The target was the RRM domain of mouse Dead end protein homolog 1, an RNA-binding protein needed for germ-cell survival. Everything below about structure and binding was computed by structure prediction; none of it was measured.

Target sequence: CELTVDGLPLSLNRRALLLALQPFGPCLQETLLLPSPGSAPSQIALLKFSTHRAAAMAKKALVEGQSRLCGEQVAVEWLKP

The starting design was an 82-residue helical minibinder, which served as the first reference. Each round changed the current reference, and substitutions were carried forward only if the set was predicted to bind better.

Starting design: SSSSLLSVAFLAKLIPYRAKKYGSFKEMIKSFRSKEQKRVLKDNIREFREELSDEELTRQLREAGLPEEDIEILMKVVNEPD

Computed backbone of the complex, before any changes:
Amino acid sequence: CELTVDGLPLSLNRRALLLALQPFGPCLQETLLLPSPGSAPSQIALLKFSTHRAAAMAKKALVEGQSRLCGEQVAVEWLKP
Amino acid sequence: SSSSLLSVAFLAKLIPYRAKKYGSFKEMIKSFRSKEQKRVLKDNIREFREELSDEELTRQLREAGLPEEDIEILMKVVNEPD
């Protein structure tokens, strides 16, 4: 039920992330952002959903670019399959 | 309503997950090159601090299994003046 979203901009805050994830809001239980160093500094988010189906739908939508995350390409992976 | 409960367990899980890429959380923090990266970390942790004292956050991180060294580093960054 947990996804990581890597490559988010440093300017993104938790409220903006929640707004971008609004279509999945009823099933989204928790979010957390953590900045990462690098040549193109970014943030990684951990997302927890109430069901595996909700997480899978969100993963698909994020990979396909159906949700706006500040126009950046992101890498979405299961934290734990 | 707006009080989605922030999970200390999430913080204790995400920190080691990401830090592993850099060898340790200490090395990850050393790799921050700008005040903006540190400020973003402080801001993210401040949401926890609105509901928890430093002592309580430390206790919950310890119970969640984050090593003492990593807790000390996190709290030092959060409490740095900027």

In the modelled complex, the binder's helix 1 lay across the target's β-sheet. Its Phe10, Leu11 and Leu14 covered a greasy strip that included the target's Leu32, Leu34, Ile44 and Leu46. Further along helix 1, the binder's Arg18 paired with the target's Asp6, and its Tyr22 reached the target's Pro37. Helix 2 and the loop residue Phe32 sat against the target's Pro35–Pro37 stretch. Helix 3 closed the other side, placing binder residues Glu36 and Val40 near the target's Leu10, Asn44 on its Leu33, and Glu47 beside its Arg14.

## Round 1: L6D + I15Y

The effect of L6D + I15Y on binding was predicted to be strongly detrimental, and the reference stayed as it was. Both positions are in helix 1. Leu6 had rested on the target's Arg14 and Ile15 on its Leu34. With the pair changed, no reliable complex could be modelled, so the new contacts cannot be read. The larger, more polar tyrosine may have suited the space by Leu34 poorly, but the two substitutions were not separated.

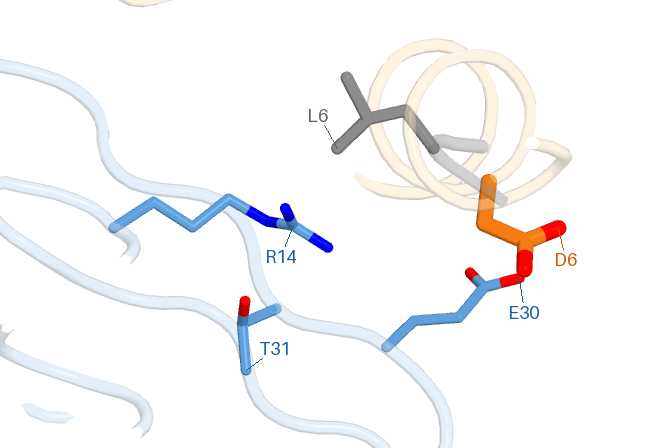
Close-up of L6D, laid onto the earlier design's pose, with the old side chain in gray, the new one in orange and the target's Arg14, Glu30 and Thr31 in blue. In every panel, a dashed line is a polar contact in that particular model; the text follows the consensus of the predictions, so the two can differ.

## Round 2: Y22M + Q37I

Logged Y22M + Q37I. Predicted affinity for the target: much worse, with the reference kept. Tyr22, late in helix 1, had touched the target's Pro37 and hydrogen-bonded to that residue's backbone. Gln37, in helix 3, had only light contact with the loop around the target's Pro35–Pro41. The model gave no dependable placement afterwards. Methionine cannot replace tyrosine's hydroxyl hydrogen bond, which may have contributed.

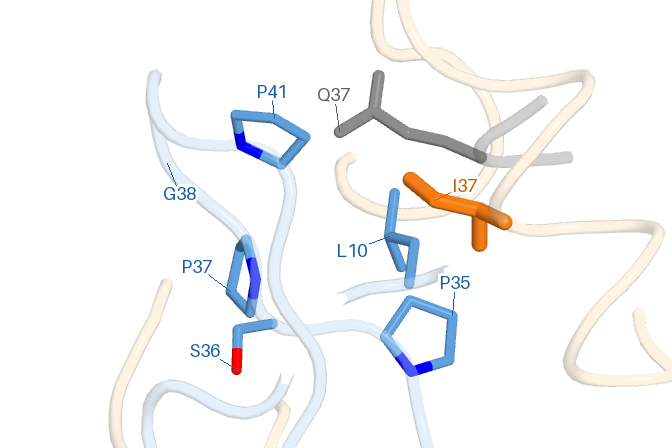
Close-up of Q37I near the target's Leu10, Pro35, Ser36, Pro37, Gly38 and Pro41.

## Round 3: Y17R + F32I + E36H + V40S

Looking at Y17R + F32I + E36H + V40S, the predicted binding verdict was strongly unfavorable, and none of the four was kept. In the reference, helix 1's Tyr17 lay against the target's Thr4, Ile44 and Leu79, while the loop's Phe32 covered its Pro35, Ser36 and Pro37. From helix 3, Glu36 met the target's Leu10, and Val40 met both Leu10 and Pro35. The changed binder could not be docked with confidence. Swapping greasy valine for polar serine probably weakened that last patch, though the set hides each share.

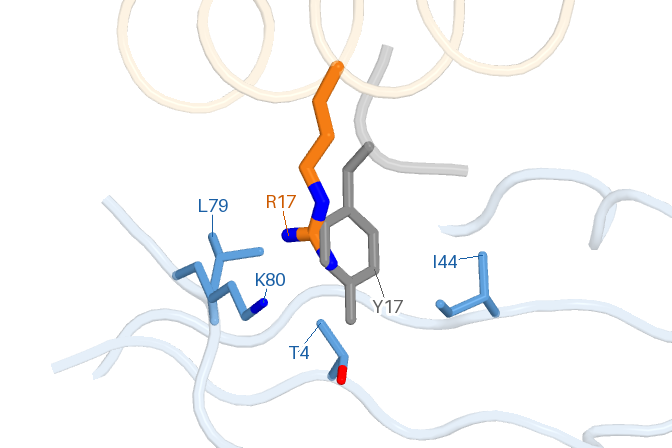
Close-up of Y17R near the target's Thr4, Ile44, Leu79 and Lys80.

## Round 4: L11V + R18Y + S31Y + E47D

The effect of L11V + R18Y + S31Y + E47D on binding was, by prediction, severely detrimental; the reference did not move. Before the change, Leu11 touched the target's Leu32 and Ser31 its Pro37. Arg18 formed a salt bridge with the target's Asp6, a hydrogen bond to its Ser36, and contacts with Leu34 and Ile44. Glu47 made a salt bridge with the target's Arg14. No trustworthy pose emerged for the variant. Tyrosine at position 18 carries no positive charge to pair with Asp6, a plausible part of the loss.

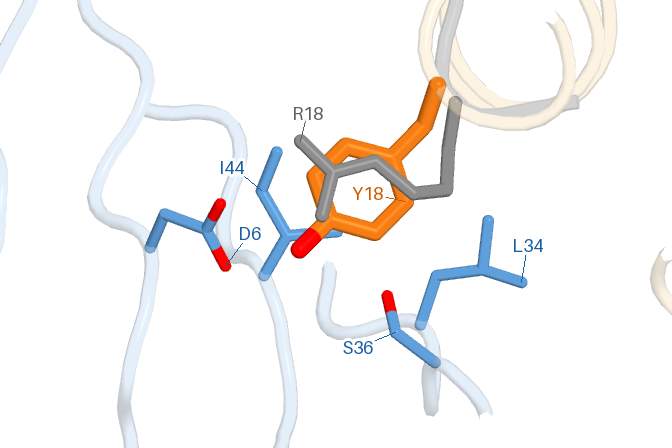
Close-up of R18Y, laid onto the earlier design's pose, near the target's Asp6, Leu34, Ser36 and Ile44.

## Round 5: E36L + E47D

Logged E36L + E47D. Predicted affinity for the target: maintained, so the reference stayed in place. Both residues are in helix 3. Leu36 still rested on the target's Leu10, as Glu36 had. Asp47 lost the salt bridge to the target's Arg14 and kept only a faint contact, probably because aspartate is shorter than glutamate. With the overall prediction level, that salt bridge did not look indispensable here.

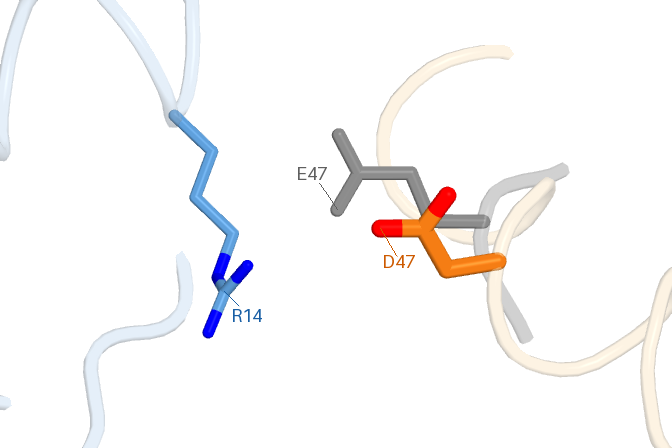
Close-up of E47D beside the target's Arg14.

## Round 6: F10Y + L14F + R18Y + E36M

Looking at F10Y + L14F + R18Y + E36M, the predicted binding verdict was unfavorable, and the reference was retained. Tyr10 kept most of Phe10's contacts, losing only the target's Leu47, and Met36 still met its Leu10. The larger changes were elsewhere in helix 1. Leu14 had touched the target's Leu32, Leu34, Ile44 and Leu46; Phe14 touched only Leu46 and Leu79. Tyr18 kept Leu34 and Ile44 but lost the polar links to Asp6 and Ser36. Phenylalanine's bulk may have fitted poorly in leucine's place, as Ile15 and Tyr17 also lost contacts.

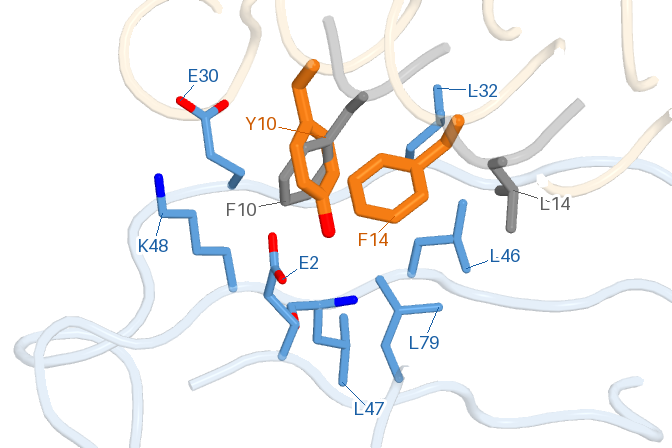
Close-up of F10Y and L14F near the target's Glu2, Glu30, Leu32, Leu46, Leu47, Lys48 and Leu79.

## Round 7: L5F + L14V + R18W + F32S

The effect of L5F + L14V + R18W + F32S on binding was predicted to be detrimental, leaving the reference unchanged. The binder shifted on the target. Phe5 gained contacts with the target's Leu18 and Glu30, but Val14 no longer reached its Leu34 or Ile44. Trp18 hydrogen-bonded to the backbone of the target's Pro35 in place of Arg18's salt bridge with Asp6. Ser32 held no lasting contact where Phe32 had covered the proline stretch. Small, polar serine likely could not fill phenylalanine's greasy role, though the shift involved all four substitutions.

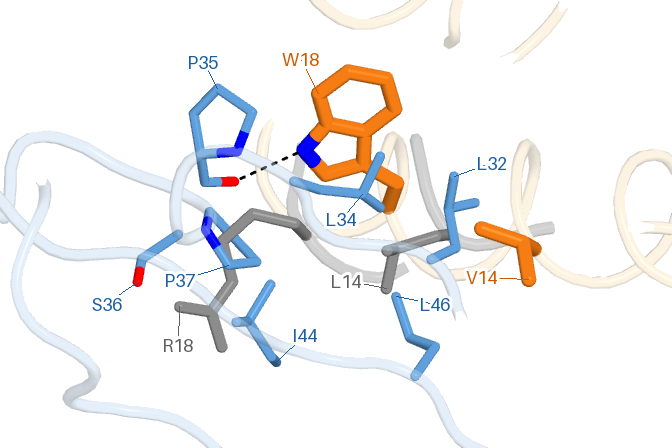
Close-up of R18W and L14V near the target's Leu32, Leu34, Pro35, Ser36, Pro37, Ile44 and Leu46.

## Round 8: F10L + N44Q

Logged F10L + N44Q. Predicted affinity for the target: improved. Both substitutions were carried forward, and this design became the reference. Leu10 kept the target's Glu30, Leu46 and Lys48 but gave up Leu32 and Leu47. Gln44 still touched the target's Leu33 and hydrogen-bonded to its Gln43, without Asn44's bond to the Leu33 backbone. Leu6 now met the target's Glu30, while Glu47 lost its salt bridge with Arg14. On balance the listed contacts thinned, so they do not explain the gain.

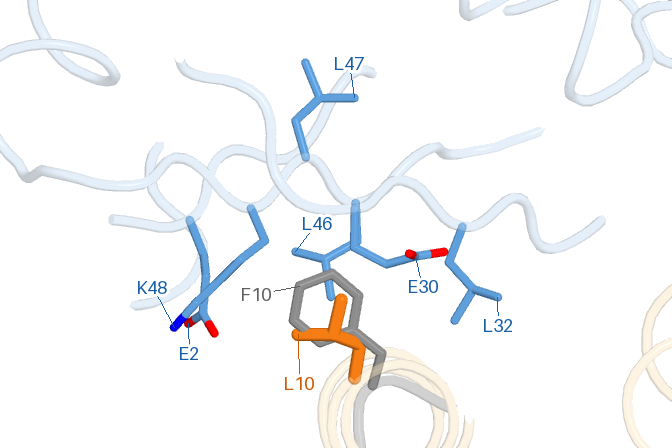
Close-up of F10L near the target's Glu2, Glu30, Leu32, Leu46, Leu47 and Lys48.

## Round 9: R18Y + Y22V + Q37L + F48L

Looking at R18Y + Y22V + Q37L + F48L, the predicted binding verdict was strongly unfavorable, and the round 8 reference stood. Three of these residues had clear roles: Arg18 paired with the target's Asp6, Tyr22 bonded to the Pro37 backbone, and helix 3's Phe48 covered Leu32. Gln37 touched the proline-rich loop only lightly. The variant's position on the target could not be settled. Losing the charge at 18 and the hydroxyl at 22 may both have hurt, but the set does not divide the blame.

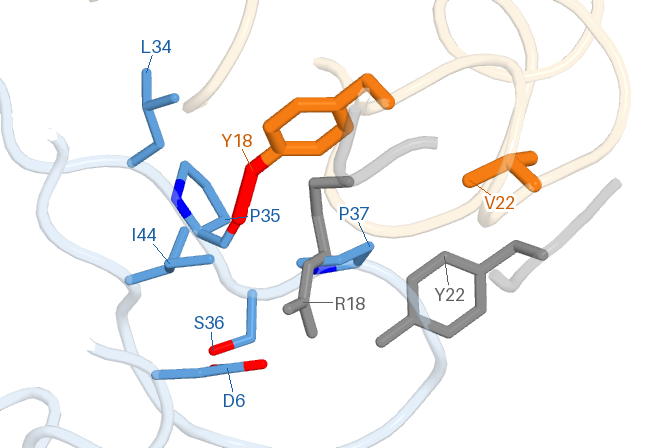
Close-up of R18Y and Y22V near the target's Asp6, Leu34, Pro35, Ser36, Pro37 and Ile44.

## Round 10: K13H + Y17F

The effect of K13H + Y17F on binding was predicted to be highly detrimental, and neither substitution was kept. Phe17 preserved all of Tyr17's contacts with the target's Thr4, Ile44 and Leu79. Lys13 had made a salt bridge with the target's Glu2 and rested on Leu79; His13 kept just a trace of the latter. Histidine is less reliably charged than lysine, which fits the lost salt bridge. Even so, Glu47 regained its link to the target's Arg14, and these modest changes do not fully account for so large a drop.

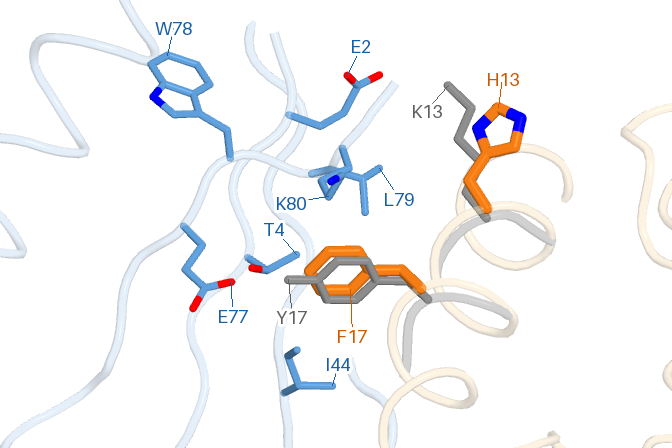
Close-up of Y17F and K13H near the target's Glu2, Thr4, Ile44, Glu77, Trp78, Leu79 and Lys80.

## Round 11: L14G + Q44N

Logged L14G + Q44N. Predicted affinity for the target: far worse, so the reference held. Asn44 kept Gln44's contacts and recovered a hydrogen bond to the backbone of the target's Leu33. Gly14, however, left only slight contact with the target's Leu32, Leu34 and Leu46, and none with Ile44. Glycine has no side chain to cover that greasy strip, the likeliest source of the loss. New contacts from the binder's Leu5 did not make up for it.

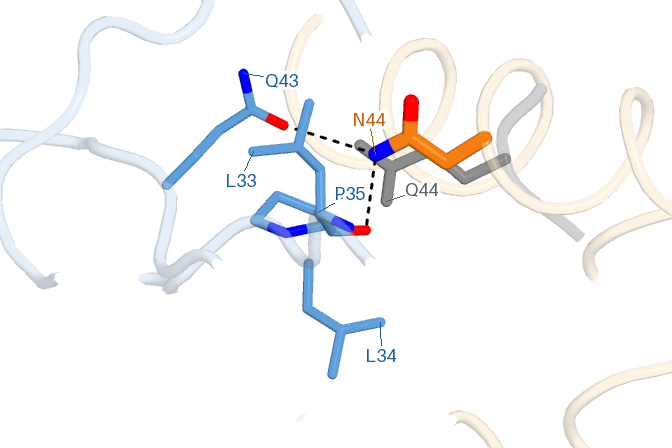
Close-up of Q44N near the target's Leu33, Leu34, Pro35 and Gln43.

## Round 12: L41V + F48G

Looking at L41V + F48G, the predicted binding verdict was strongly unfavorable; the reference remained. In helix 3, Leu41 had sat against the target's Pro35 and Phe48 against its Leu32. The model no longer gave a believable arrangement. Glycine removed all of phenylalanine's bulk beside Leu32, which probably mattered, but valine's part cannot be separated.

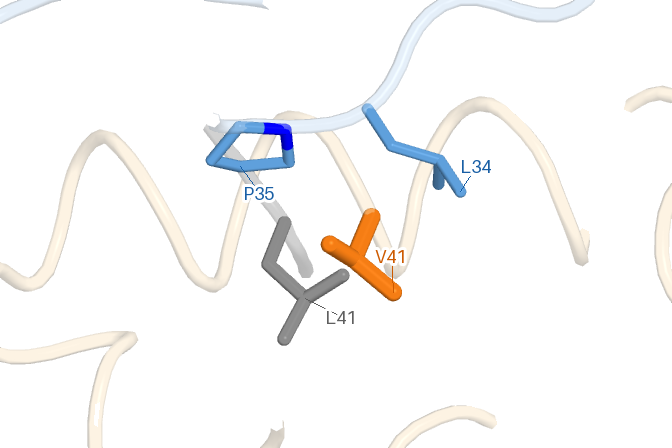
Close-up of L41V near the target's Leu34 and Pro35.

## Round 13: L14W + R18T

The effect of L14W + R18T on binding was predicted to be detrimental, and the reference was not replaced. Trp14 touched the target's Leu34, Pro35 and Leu46 and hydrogen-bonded to the Pro35 backbone, but lost Leu32 and Ile44. Thr18 met the target's Pro37 in place of Arg18's contacts with Asp6, Leu34 and Ile44. The binder shifted, gaining contacts through Val40 and losing others through Ile15, Met28 and Ser31. Uncharged threonine could not keep the salt bridge, a likely contributor.

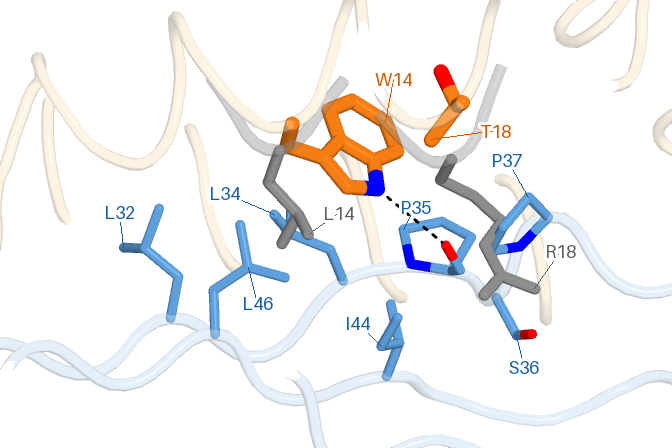
Close-up of L14W and R18T near the target's Leu32, Leu34, Pro35, Ser36, Pro37, Ile44 and Leu46.

## Round 14: I15K + R18V + L41K + Q44R

Logged I15K + R18V + L41K + Q44R. Predicted affinity for the target: much worse, with no change to the reference. Ile15 and Leu41 had faced the target's Leu34 and Pro35, Arg18 its Asp6, and Gln44 its Leu33 and Gln43. No firm complex was predicted after the change. The set placed charged lysines at two greasy contacts and removed the charge opposite Asp6, a mismatch that plausibly hurt.

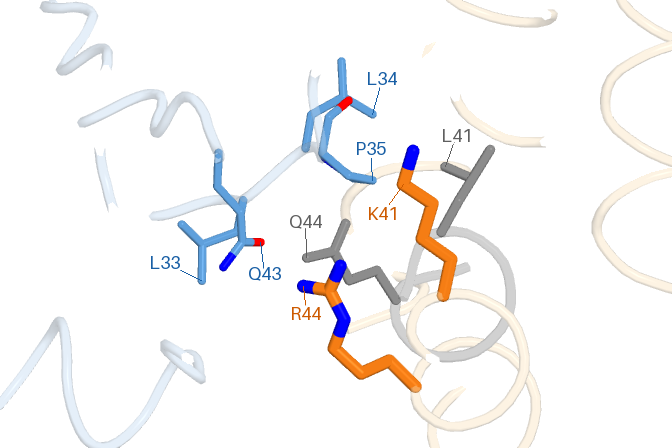
Close-up of Q44R and L41K, laid onto the earlier design's pose, near the target's Leu33, Leu34, Pro35 and Gln43.

## Round 15: Y17H + L41M

Looking at Y17H + L41M, the predicted binding verdict was neutral, and the reference was kept. His17 still touched the target's Thr4 and Leu79 but lost Ile44. Met41 kept Pro35 and added the target's Leu34, as might be expected of a long, greasy side chain. Arg33 gained contact with the target's Ser39, while Phe32 lost Ser36 and Glu36 lost Leu10. The gains and losses looked roughly balanced.

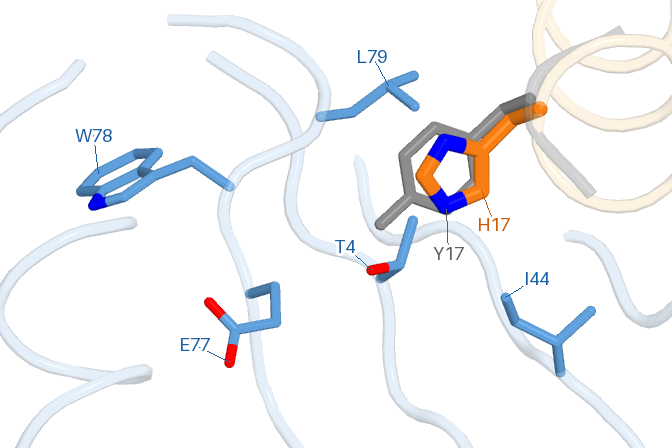
Close-up of Y17H near the target's Thr4, Ile44, Glu77, Trp78 and Leu79.

## Round 16: L6Y + R18Y

The effect of L6Y + R18Y on binding was predicted to be strongly detrimental, and the reference stayed put. Leu6 had been resting on the target's Glu30, and Arg18 was paired with Asp6 while touching Leu34 and Ile44. The variant could not be placed convincingly. Tyr18 again lacked the charge to answer Asp6, though Tyr6 may have added to the trouble.

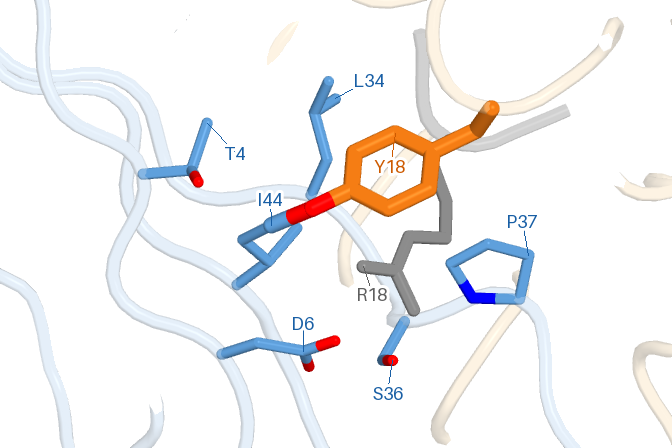
Close-up of R18Y near the target's Thr4, Asp6, Leu34, Ser36, Pro37 and Ile44.

## Round 17: R18K + E36A + Q37Y + Q44N

Logged R18K + E36A + Q37Y + Q44N. Predicted affinity for the target: far worse, so all four were dropped. Lys18 kept the salt bridge with the target's Asp6 and bonded to Ser36, but lost Leu34. Tyr37 settled against the target's Leu10, Pro35, Pro37 and Pro41, and Asn44 bonded to the Leu33 backbone. Small Ala36 had only marginal contact with Leu10, while Ser31 lost Pro37. Many contacts survived or grew, so they do not explain the size of the drop.

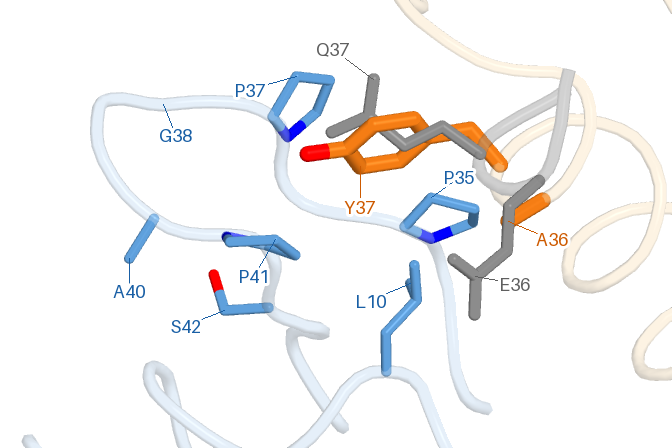
Close-up of Q37Y and E36A near the target's Leu10, Pro35, Pro37, Gly38, Ala40, Pro41 and Ser42.

## Round 18: V8A + R18E + R33T + A64G

Looking at V8A + R18E + R33T + A64G, the predicted binding verdict was strongly unfavorable, and the reference was unchanged. Val8, Arg33 and Ala64 had no steady contact with the target; after substitution, only Thr33 came near it, lightly, at Pro41. Glu18 kept Leu34 and Ile44 and bonded to Ser36, but put a negative charge close to the target's Asp6. Repulsion between them is the plainest likely cause, even though the binder's Lys21 formed a new salt bridge with Asp6.

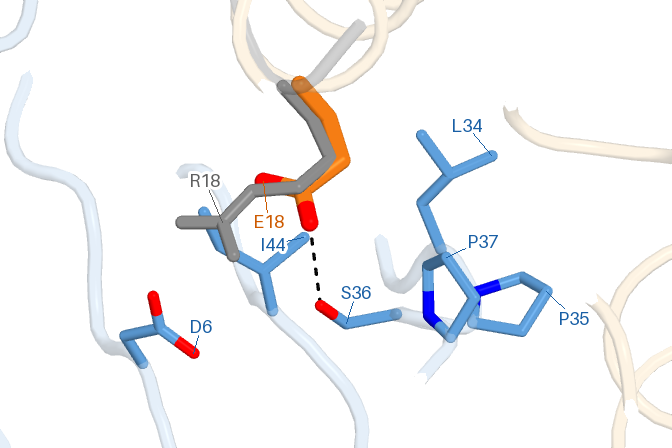
Close-up of R18E near the target's Asp6, Leu34, Pro35, Ser36, Pro37 and Ile44.

## Round 19: L11Y + P16R + Y17K + S31G

The effect of L11Y + P16R + Y17K + S31G on binding was predicted to be favorable, and all four joined F10L + N44Q in a new reference. Tyr11 kept the target's Leu32, added Leu33 and Leu34, and hydrogen-bonded to the Leu33 backbone. Lys17 gave up Tyr17's contacts but bonded to the backbone of the target's Trp78 and Leu79. Arg16 touched nothing on the target, and Gly31 had less contact than Ser31. Gln37 gained contacts with the target's Leu10 and Pro35 and a bond to the Ser36 backbone, while Lys13 lost its salt bridge with Glu2. Tyrosine and lysine can combine greasy contact with hydrogen bonding, which may have helped, but the four were never separated.

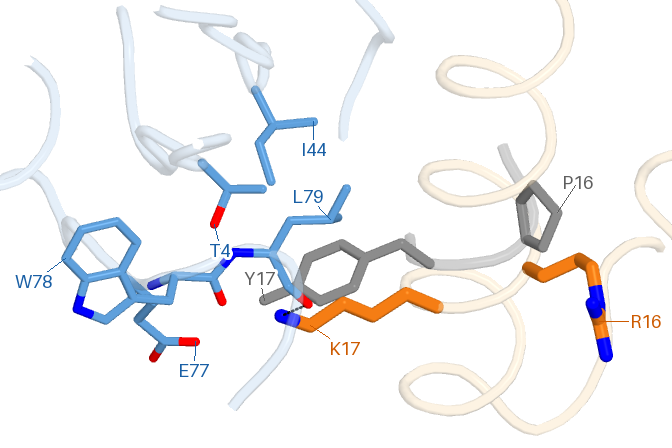
Close-up of Y17K and P16R near the target's Thr4, Ile44, Glu77, Trp78 and Leu79.

## The best design and what the target wants

The round 19 design was the overall best, predicted to bind far better than the starting design and modelled with a confident interface.

Final design: SSSSLLSVALYAKLIRKRAKKYGSFKEMIKGFRSKEQKRVLKDQIREFREELSDEELTRQLREAGLPEEDIEILMKVVNEPD

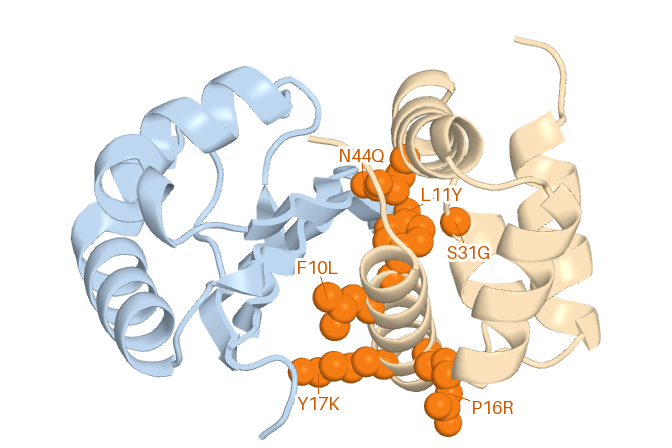
The whole final complex, with the target in pale blue, the binder in pale orange and the side chains that differ from the start as orange spheres.

Most rounds mixed several substitutions, so these lessons are what the predictions favor, not isolated effects.

Helix 1 carried the center of the interface. The target's Leu32, Leu34, Ile44 and Leu46 favored leucine at binder position 14: phenylalanine, valine, tryptophan and glycine all appeared in sets that lost ground. Leu6 and Ile15 are also best left greasy and close to their present size. Position 10 accepted leucine, and position 11 accepted tyrosine, which can cover the strip and bond to the target's Leu33 backbone.

Opposite the target's Asp6, the predictions favored arginine at position 18. Every set that replaced it did worse, including the one with lysine, so positive charge alone may not be enough. A negative charge there is the clearest thing to avoid. Position 17 was more forgiving: histidine appeared in a neutral set and lysine in a favorable one, though arginine and phenylalanine appeared in poor ones.

Around the target's Pro35–Pro37, Tyr22 and Phe32 are worth keeping, since smaller or non-aromatic replacements came only in losing sets. Position 41 wants a greasy side chain of good length: leucine or methionine, not lysine, and probably not valine. Gln37 is best kept, because isoleucine, leucine and tyrosine all came in poor sets.

On the rest of helix 3, Phe48 should stay large and aromatic against the target's Leu32, and Val40 should stay greasy. Glutamine at position 44 looked preferable to asparagine or arginine. Positions 36 and 47 tolerated E36L + E47D together, which makes them more reasonable places to experiment than position 14 or 18.